A helical protein surface poses a mixed chemical problem. Nonpolar side chains lie beside charged and polar ones, and a binder must fit their shapes while compensating for any hydrogen bonds to water that it displaces. The target here was the mitochondrial cytochrome c oxidase assembly factor 4 homolog from Ecdysozoa, and the binder was a nanobody. All structures and effects on binding described below were computed, and none was measured.

Target sequence: MSADPHRRARVTRDEDEDEEEDPVEAMIAKTGCLEKHYAIQFCMADHKDWRKCQEQVKDFQHCITEHNKKKYQ

Starting nanobody: EVKLVESGGGLVQPGGSLRLSCAASGFIFDIFIMGWYRQTPGKQRDLVADISSTGTTNYGDSVKGRFTISRDNTKNTVYLQMNSLKPEDTAVYYCAAALVKTVPPIYWGQGTQVTVSS

Here is the predicted structure of the unmutated complex.
Amino acid sequence: MSADPHRRARVTRDEDEDEEEDPVEAMIAKTGCLEKHYAIQFCMADHKDWRKCQEQVKDFQHCITEHNKKKYQ
Amino acid sequence: EVKLVESGGGLVQPGGSLRLSCAASGFIFDIFIMGWYRQTPGKQRDLVADISSTGTTNYGDSVKGRFTISRDNTKNTVYLQMNSLKPEDTAVYYCAAALVKTVPPIYWGQGTQVTVSS
Repeated sequence: MSADPHRRARVTRDEDEDEEEDPVEAMIAKTGCLEKHYAIQFCMADHKDWRKCQEQVKDFQHCITEHNKKKYQ
Repeated sequence: EVKLVESGGGLVQPGGSLRLSCAASGFIFDIFIMGWYRQTPGKQRDLVADISSTGTTNYGDSVKGRFTISRDNTKNTVYLQMNSLKPEDTAVYYCAAALVKTVPPIYWGQGTQVTVSS
């Protein structure tokens, strides 16, 4: 089962479209920081409060800003 | 080098309109939540409006119905249309970029002055 996580999952009530891929996640994947992005999502699913997920947020922000420095310097 | 450069500020009479623009470079614009904040002397910066990477908008209560935020990802630019301006809208307006909803922005512009006065 070569599942793309985006592909599934959202149980919509009457298949009202969409099935859209998330272009933002695709862009984040190109930075190499996608796992840190997911870590925020996983933490938020457990705690429902980003203030309890500050380490995951800091890790993701650091990852993106380091990628930025390399790409745009 | 990250740059956020605001433009479009100025002096305007009550009831008037202004359109602010923020040109962005040096970062992956499309993944950021872009926003406008404003600050008056002696106060902290307040959220005016922000817009997610997918286009979902959020507005401060005092500007709902009068201001409209938008973004153009092909130009790496975010806009704030300000209508029905009041003296209370006088402030320095800052463009800012955040990566996570509700978390403070990590990039900030230098600000543009908006003055609403008779």

Residues are numbered sequentially along each chain, without an antibody numbering scheme. At the start, the nanobody met the target through two of its binding loops, CDR1 and CDR3. Each round made one mutation in the best design so far and was judged against that design.

## Round 1: V103M

The binder's Val103, in CDR3, rested against the target's Trp50 and Val57, and V103M replaced it with the longer methionine. The mutation was predicted to destabilize the complex severely. No reliable binding pose emerged, so the new contacts were unknown, but a compact, branched side chain probably fitted this spot better than a long, flexible one. Valine stayed.

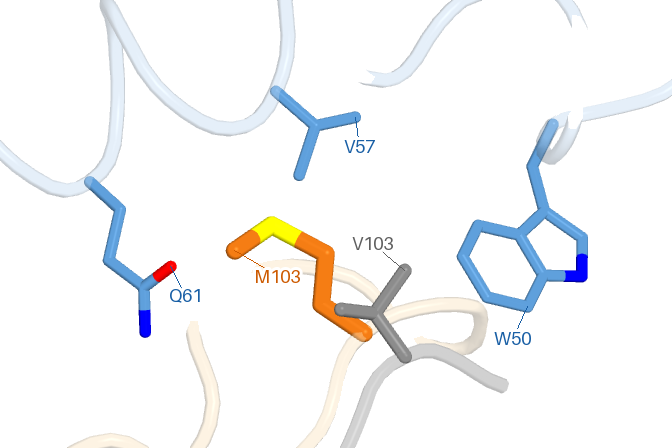
V103M is shown with the old side chain in gray, the new one in orange, and the target's Trp50, Val57 and Gln61 in blue. In every panel, a dashed line is a polar contact in that particular model; some don't hold up in repeat predictions, and the text doesn't count them.

## Round 2: D30L

D30L put leucine in place of Asp30, a CDR1 residue that only grazed the target's Met27. This was predicted to stabilize the complex, and it was carried forward. Leu30 settled against Met27, as did the binder's Ile28. The benefit may have come from that packing, or from removing a negative charge beside a nonpolar patch on a target with many acidic residues nearby.

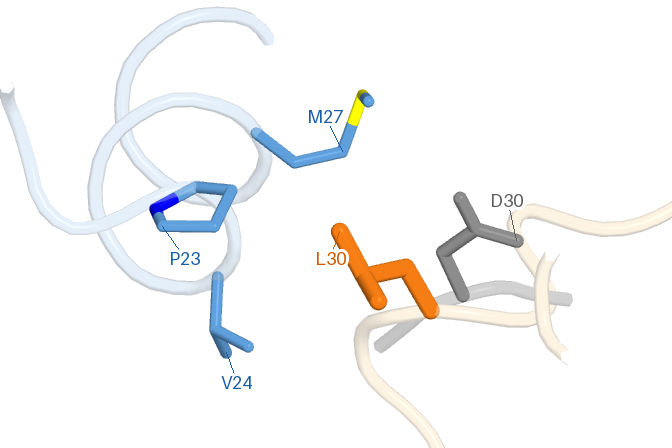
D30L is shown beside the target's Pro23, Val24 and Met27.

## Round 3: T102G

In CDR3, Thr102 made light contact with the target's Trp50, and T102G removed its side chain. The prediction was a more stable complex, making this the best design so far. Gly102 formed a backbone hydrogen bond to Trp50. Glycine can adopt backbone angles that are difficult for threonine, which plausibly let the loop turn into position for that bond.

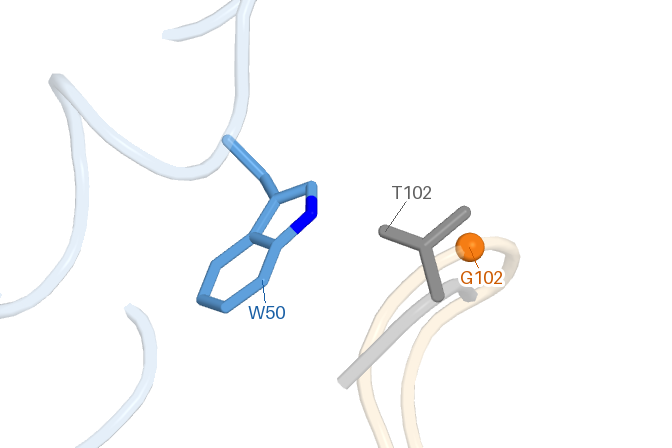
T102G is shown with the target's Trp50.

## Round 4: F27H

Phe27 in CDR1 made a backbone hydrogen bond to the target's Tyr72. F27H exchanged its ring for a smaller, polar one and was predicted to destabilize the complex greatly. The variant could not be placed on the target with confidence. Histidine offers the same backbone, so the loss probably arose from the side chain, whose nonpolar bulk may have supported the shape of CDR1.

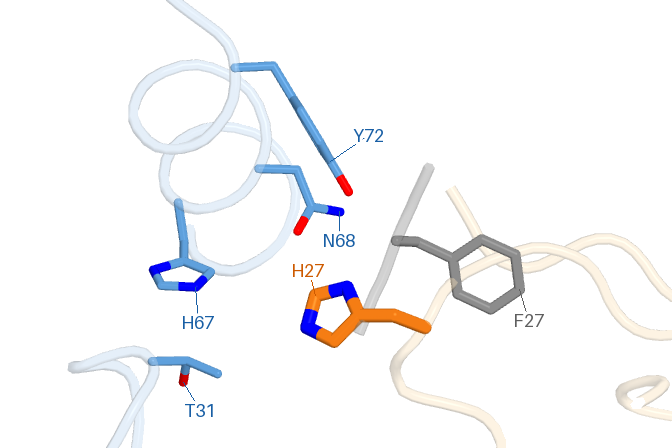
F27H appears with the target's Thr31, His67, Asn68 and Tyr72.

## Round 5: Y107T

Y107T shortened Tyr107, a CDR3 residue that brushed the target's Thr65 and Asn68. The change was predicted to destabilize the complex and was set aside. Thr107 had no lasting contact with the target, although the binder's Ile28 gained packing against Tyr72. These small shifts did not explain the result.

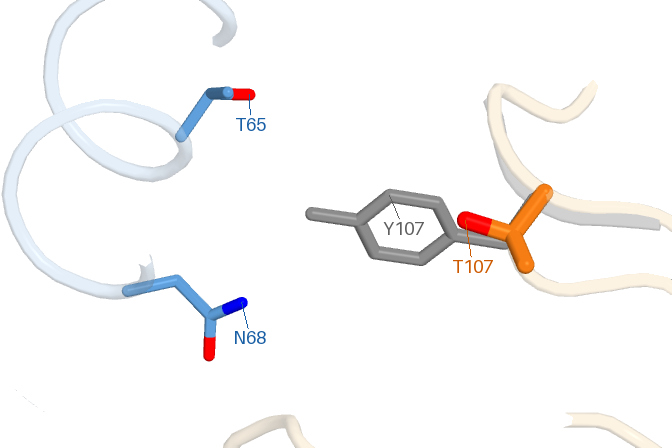
Y107T is drawn near the target's Thr65 and Asn68.

## Round 6: T54Y

Thr54 in CDR2 had no consistent contact with the target. Replacing it with tyrosine, T54Y, was predicted to stabilize the complex, and the mutation joined D30L and T102G in the best design so far. Tyr54 hydrogen-bonded to the target's Asp22 and lay against both Asp22 and Val24, while the binder's Ser53 also met Val24. Tyrosine probably spanned a gap that threonine could not, offering a ring to the valine and a hydrogen-bond donor to the aspartate.

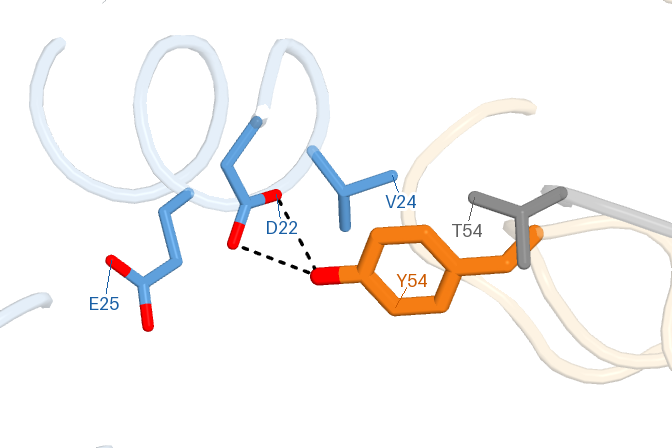
T54Y is shown with the target's Asp22, Val24 and Glu25.

## Round 7: Y107R

Y107R introduced a positive charge where the binder's Tyr107 lightly touched the target's Thr65 and Asn68. A large destabilization was predicted, and tyrosine was retained. With no dependable pose, the cause remained uncertain. Neither of those target residues offers a negative charge, so arginine may have lacked a partner or disturbed its own loop.

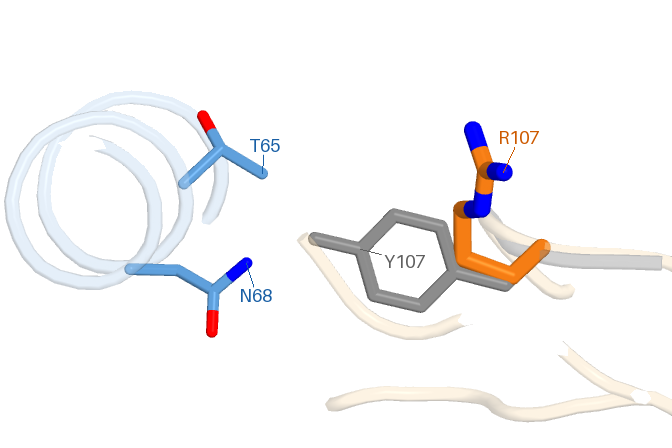
The Y107R variant is laid onto the earlier design's pose, with the target's Thr65 and Asn68.

## Round 8: I106T

Ile106 in CDR3 leaned on the target's Gln61. I106T kept the branched shape but made the side chain smaller and more polar. It was predicted to destabilize the complex and was dropped. Thr106 only skimmed Gln61 and Thr65. Glutamine has a nonpolar stem beneath its amide, and isoleucine likely covered that stem better.

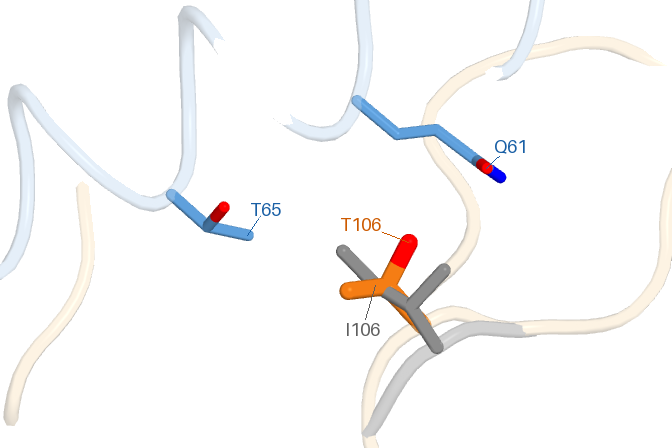
I106T appears beside the target's Gln61 and Thr65.

## Round 9: I31E

The binder's Ile31, in CDR1, nestled among the target's Val24, Met27, Ile28 and Ile64. Changing it to glutamate, I31E, was predicted to destabilize the complex sharply. The variant had no trustworthy pose. A carboxylate in this hydrophobic cluster would lose its surrounding water without gaining a countercharge, which was the likely penalty.

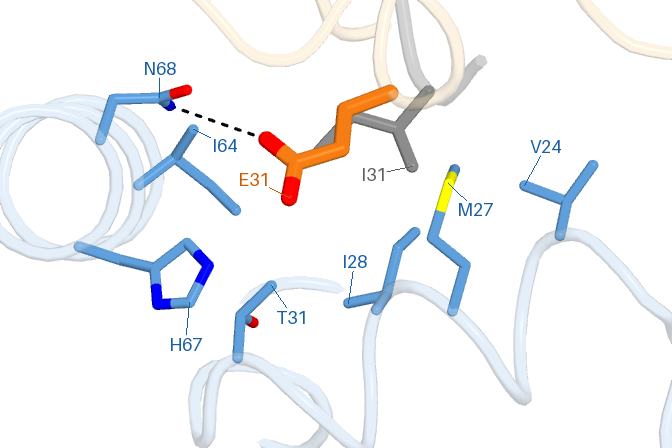
I31E is shown among the target's Val24, Met27, Ile28, Thr31, Ile64, His67 and Asn68.

## Round 10: L30G

L30G removed the CDR1 leucine that by now lay against the target's Val24 and Met27. Predicted stability was about the same, and Leu30 was kept. Gly30 made only faint contact with those residues, and the binder's Ile28 lost its packing on Met27. That so much packing was dispensable suggested that D30L had helped mainly by removing aspartate, although the two comparisons were made in different designs.

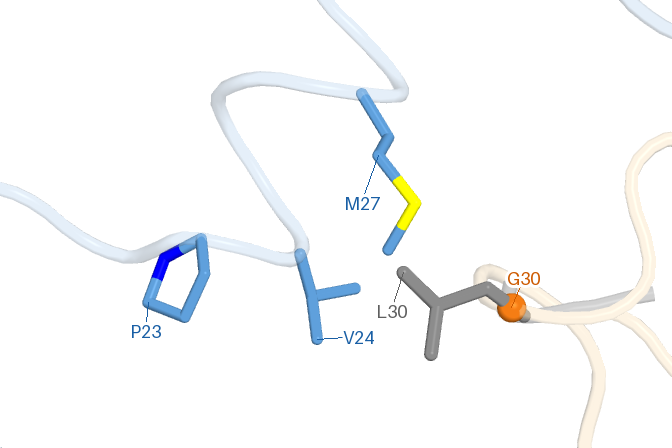
L30G is drawn with the target's Pro23, Val24 and Met27.

## Round 11: F32I

Phe32 in CDR1 pressed against the target's Ile64, and F32I traded its flat ring for a branched aliphatic group. The complex was predicted to be far less stable, and the binder's position became uncertain. Both residues are hydrophobic, so shape probably mattered: isoleucine may have left the ring's space unfilled or crowded the loop backbone.

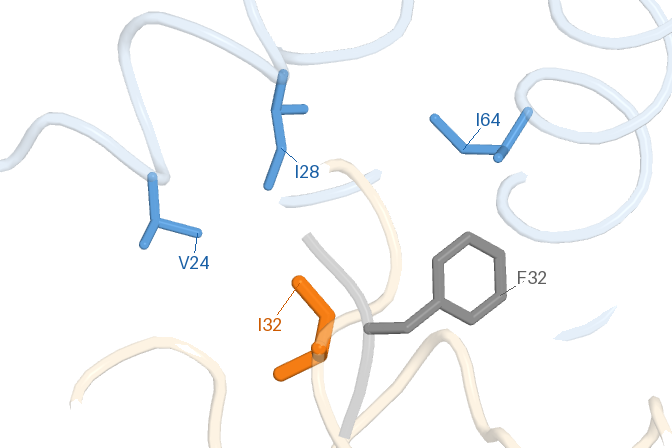
The F32I variant is laid onto the earlier design's pose, with the target's Val24, Ile28 and Ile64.

## Round 12: V103E

V103E placed glutamate where the binder's Val103 met the target's Trp50 and Val57. It was predicted to destabilize the complex strongly, and no convincing bound arrangement was found. Like methionine, glutamate is longer than valine, and it also brings a charge that these nonpolar neighbours would be expected to accommodate poorly.

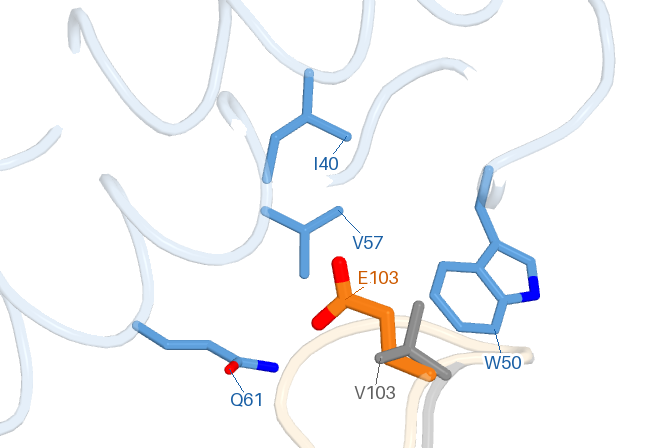
The V103E variant is laid onto the earlier design's pose, with the target's Ile40, Trp50, Val57 and Gln61.

## Round 13: Y107N

Y107N substituted a small amide for the binder's Tyr107, which grazed the target's Thr65 and Asn68. The mutation was predicted to leave stability essentially unchanged and was not adopted. Asn107 had no persistent target contact, while the binder's Ile28 gained packing on Lys71. The ring thus seemed dispensable. Contacts did not explain why asparagine was tolerated when threonine and arginine were not, though effects on loop shape were possible.

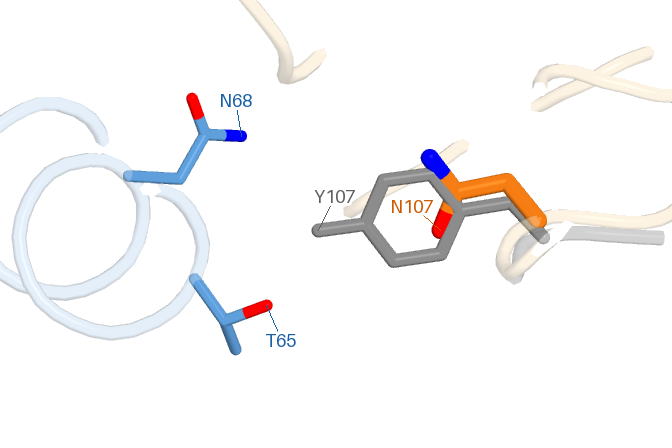
Y107N is shown near the target's Thr65 and Asn68.

## Round 14: G26L

Gly26 in CDR1 formed a backbone hydrogen bond to the target's Asn68. Giving it a bulky side chain with G26L was predicted to destabilize the complex greatly. Leu26 only brushed Asn68 and Tyr72. Elsewhere, the binder's Val2 packed against both residues, and its Ser25 made a backbone hydrogen bond to Tyr72. Leucine probably forced a local rearrangement whose cost outweighed these new contacts.

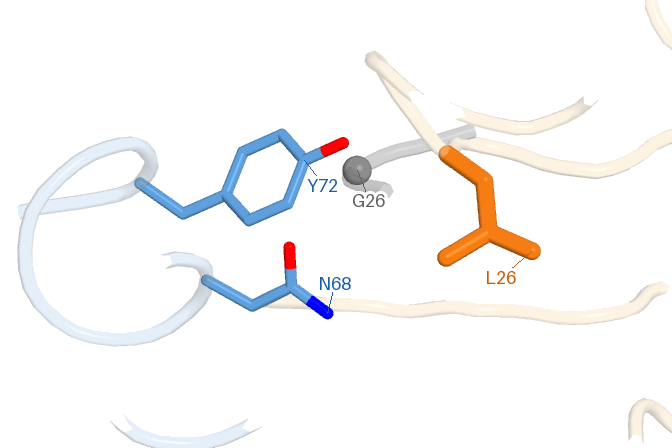
G26L is shown with the old binder laid onto the new pose, beside the target's Asn68 and Tyr72.

## Round 15: F27L

In the best design so far, the binder's Phe27 made only light contact with the target's Asn68 and Tyr72. F27L replaced the ring with an aliphatic side chain. Little change in stability was predicted, and phenylalanine stayed. Leu27 made a backbone hydrogen bond to Tyr72. Set beside the histidine result, this suggested that hydrophobic character mattered more here than an aromatic ring.

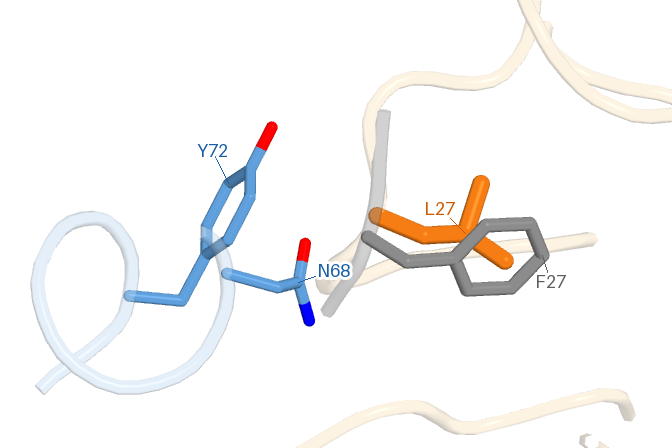
F27L appears with the target's Asn68 and Tyr72.

## Round 16: F27Q

F27Q put glutamine at the same CDR1 position, where phenylalanine skimmed the target's Asn68 and Tyr72. The prediction was a severely destabilized complex, without a reliable pose. Both polar replacements had now fared badly, while leucine had been tolerated. Because Phe27 touched the target so little, its likely role was to anchor the loop against the nanobody itself.

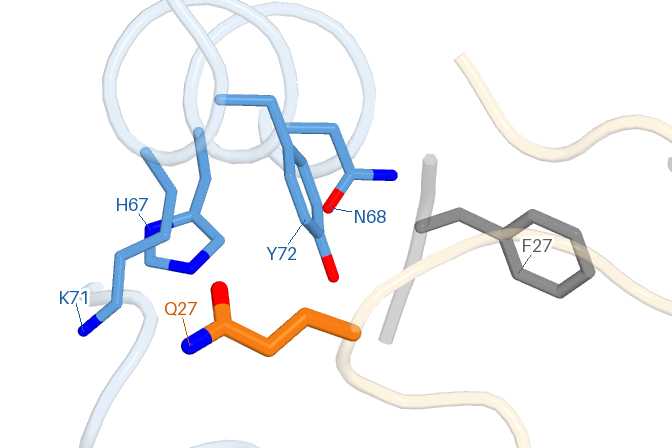
F27Q is drawn with the target's His67, Asn68, Lys71 and Tyr72.

## Round 17: F32Y

F32Y added a hydroxyl to the binder's Phe32, the ring resting on the target's Ile64. This was predicted neither to stabilize nor to destabilize the complex appreciably, so Phe32 remained. Tyr32 touched Ile64 only lightly. Tolerance of tyrosine but not isoleucine pointed to a need for an aromatic ring, perhaps as much for loop support as for direct contact.

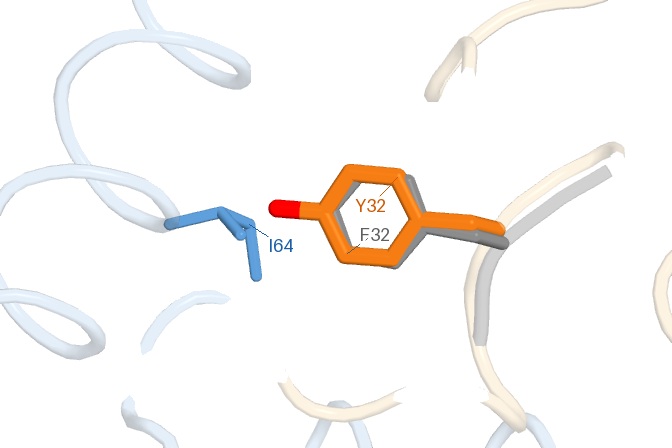
F32Y is shown beside the target's Ile64.

## Round 18: V103M

V103M was tried again, now in a design carrying D30L, T102G and T54Y, with Val103 still against the target's Trp50 and Val57. It was predicted to destabilize the complex, though less drastically than in round 1. Met103 kept both contacts, but its neighbours lost theirs: Val100 no longer packed against the target's Ile40, and Trp50 lost both the hydrogen bond with Gly102 and the packing with Pro104. The longer side chain apparently fitted only by displacing the surrounding loop.

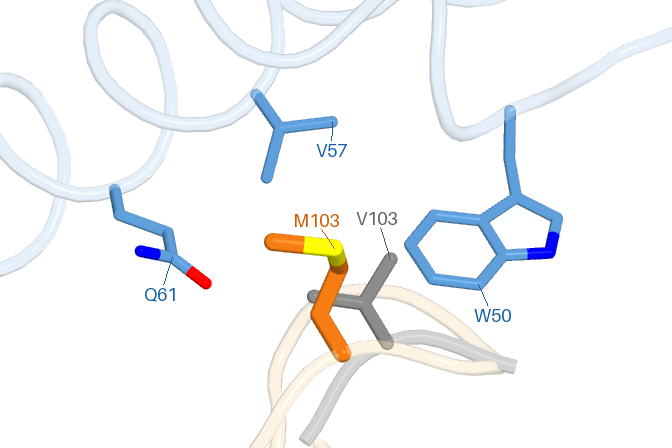
V103M is shown with the target's Trp50, Val57 and Gln61.

## Round 19: I106D

I106D put aspartate where the binder's Ile106 lay along the target's Gln61. Predicted to destabilize the complex, it was not kept. Asp106 hydrogen-bonded to Gln61, but the backbone bond between the binder's Gly26 and the target's Asn68 disappeared. As with threonine, losing nonpolar packing was a likely cost, and the new hydrogen bond did not appear to repay it.

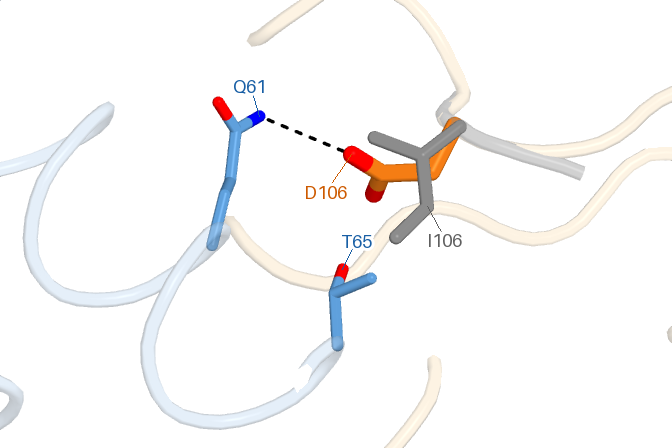
I106D appears with the target's Gln61 and Thr65.

## The best design

The best design overall carried D30L, T102G and T54Y. Together they were predicted to stabilize the complex greatly relative to the start, and the interface was modelled with confidence.

Final nanobody: EVKLVESGGGLVQPGGSLRLSCAASGFIFLIFIMGWYRQTPGKQRDLVADISSYGTTNYGDSVKGRFTISRDNTKNTVYLQMNSLKPEDTAVYYCAAALVKGVPPIYWGQGTQVTVSS

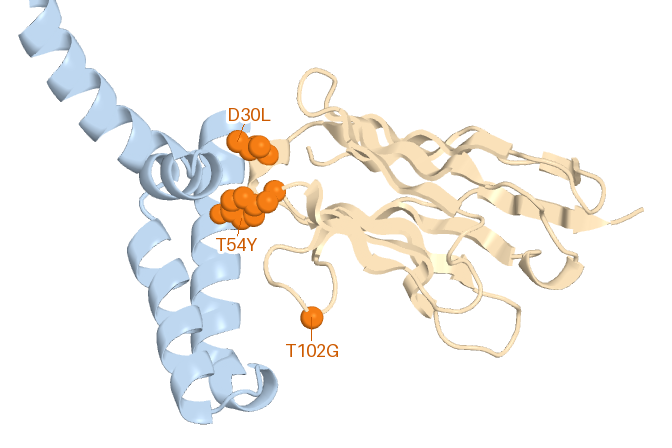
The whole final complex is shown with the target in pale blue, the binder in pale orange, and the side chains that differ from the start as orange spheres.

## What this target wants from a binder

The predictions favored hydrophobic coverage of the target's helices, with a few hydrogen bonds around it. In CDR1, that meant a nonpolar Ile31 among the target's Val24, Met27, Ile28 and Ile64, an aromatic ring at position 32, phenylalanine or leucine at 27, and glycine at 26 for the backbone bond to Asn68. At binder position 30, leucine was preferred to aspartate, and glycine served about as well as leucine. In CDR2, Tyr54 extended the interface to the target's Asp22 and Val24.

In CDR3, the predictions favored a compact Val103 against the target's Trp50 and Val57, glycine at 102 for the backbone bond to Trp50, and a nonpolar Ile106 along Gln61. The binder's Leu99 and Val100 together covered the target's Ile40, Phe60, Gln61 and Ile64, and its Pro104 met Trp50, although none of these three was varied.

The changes to avoid, according to the predictions, were negative charges at binder positions 30, 31, 103 and 106, polar residues at 27 and 106, extra bulk at 26 and 103, isoleucine at 32, and arginine or threonine at 107. New contacts alone were a poor guide, since several mutations that gained them were still predicted to destabilize the complex.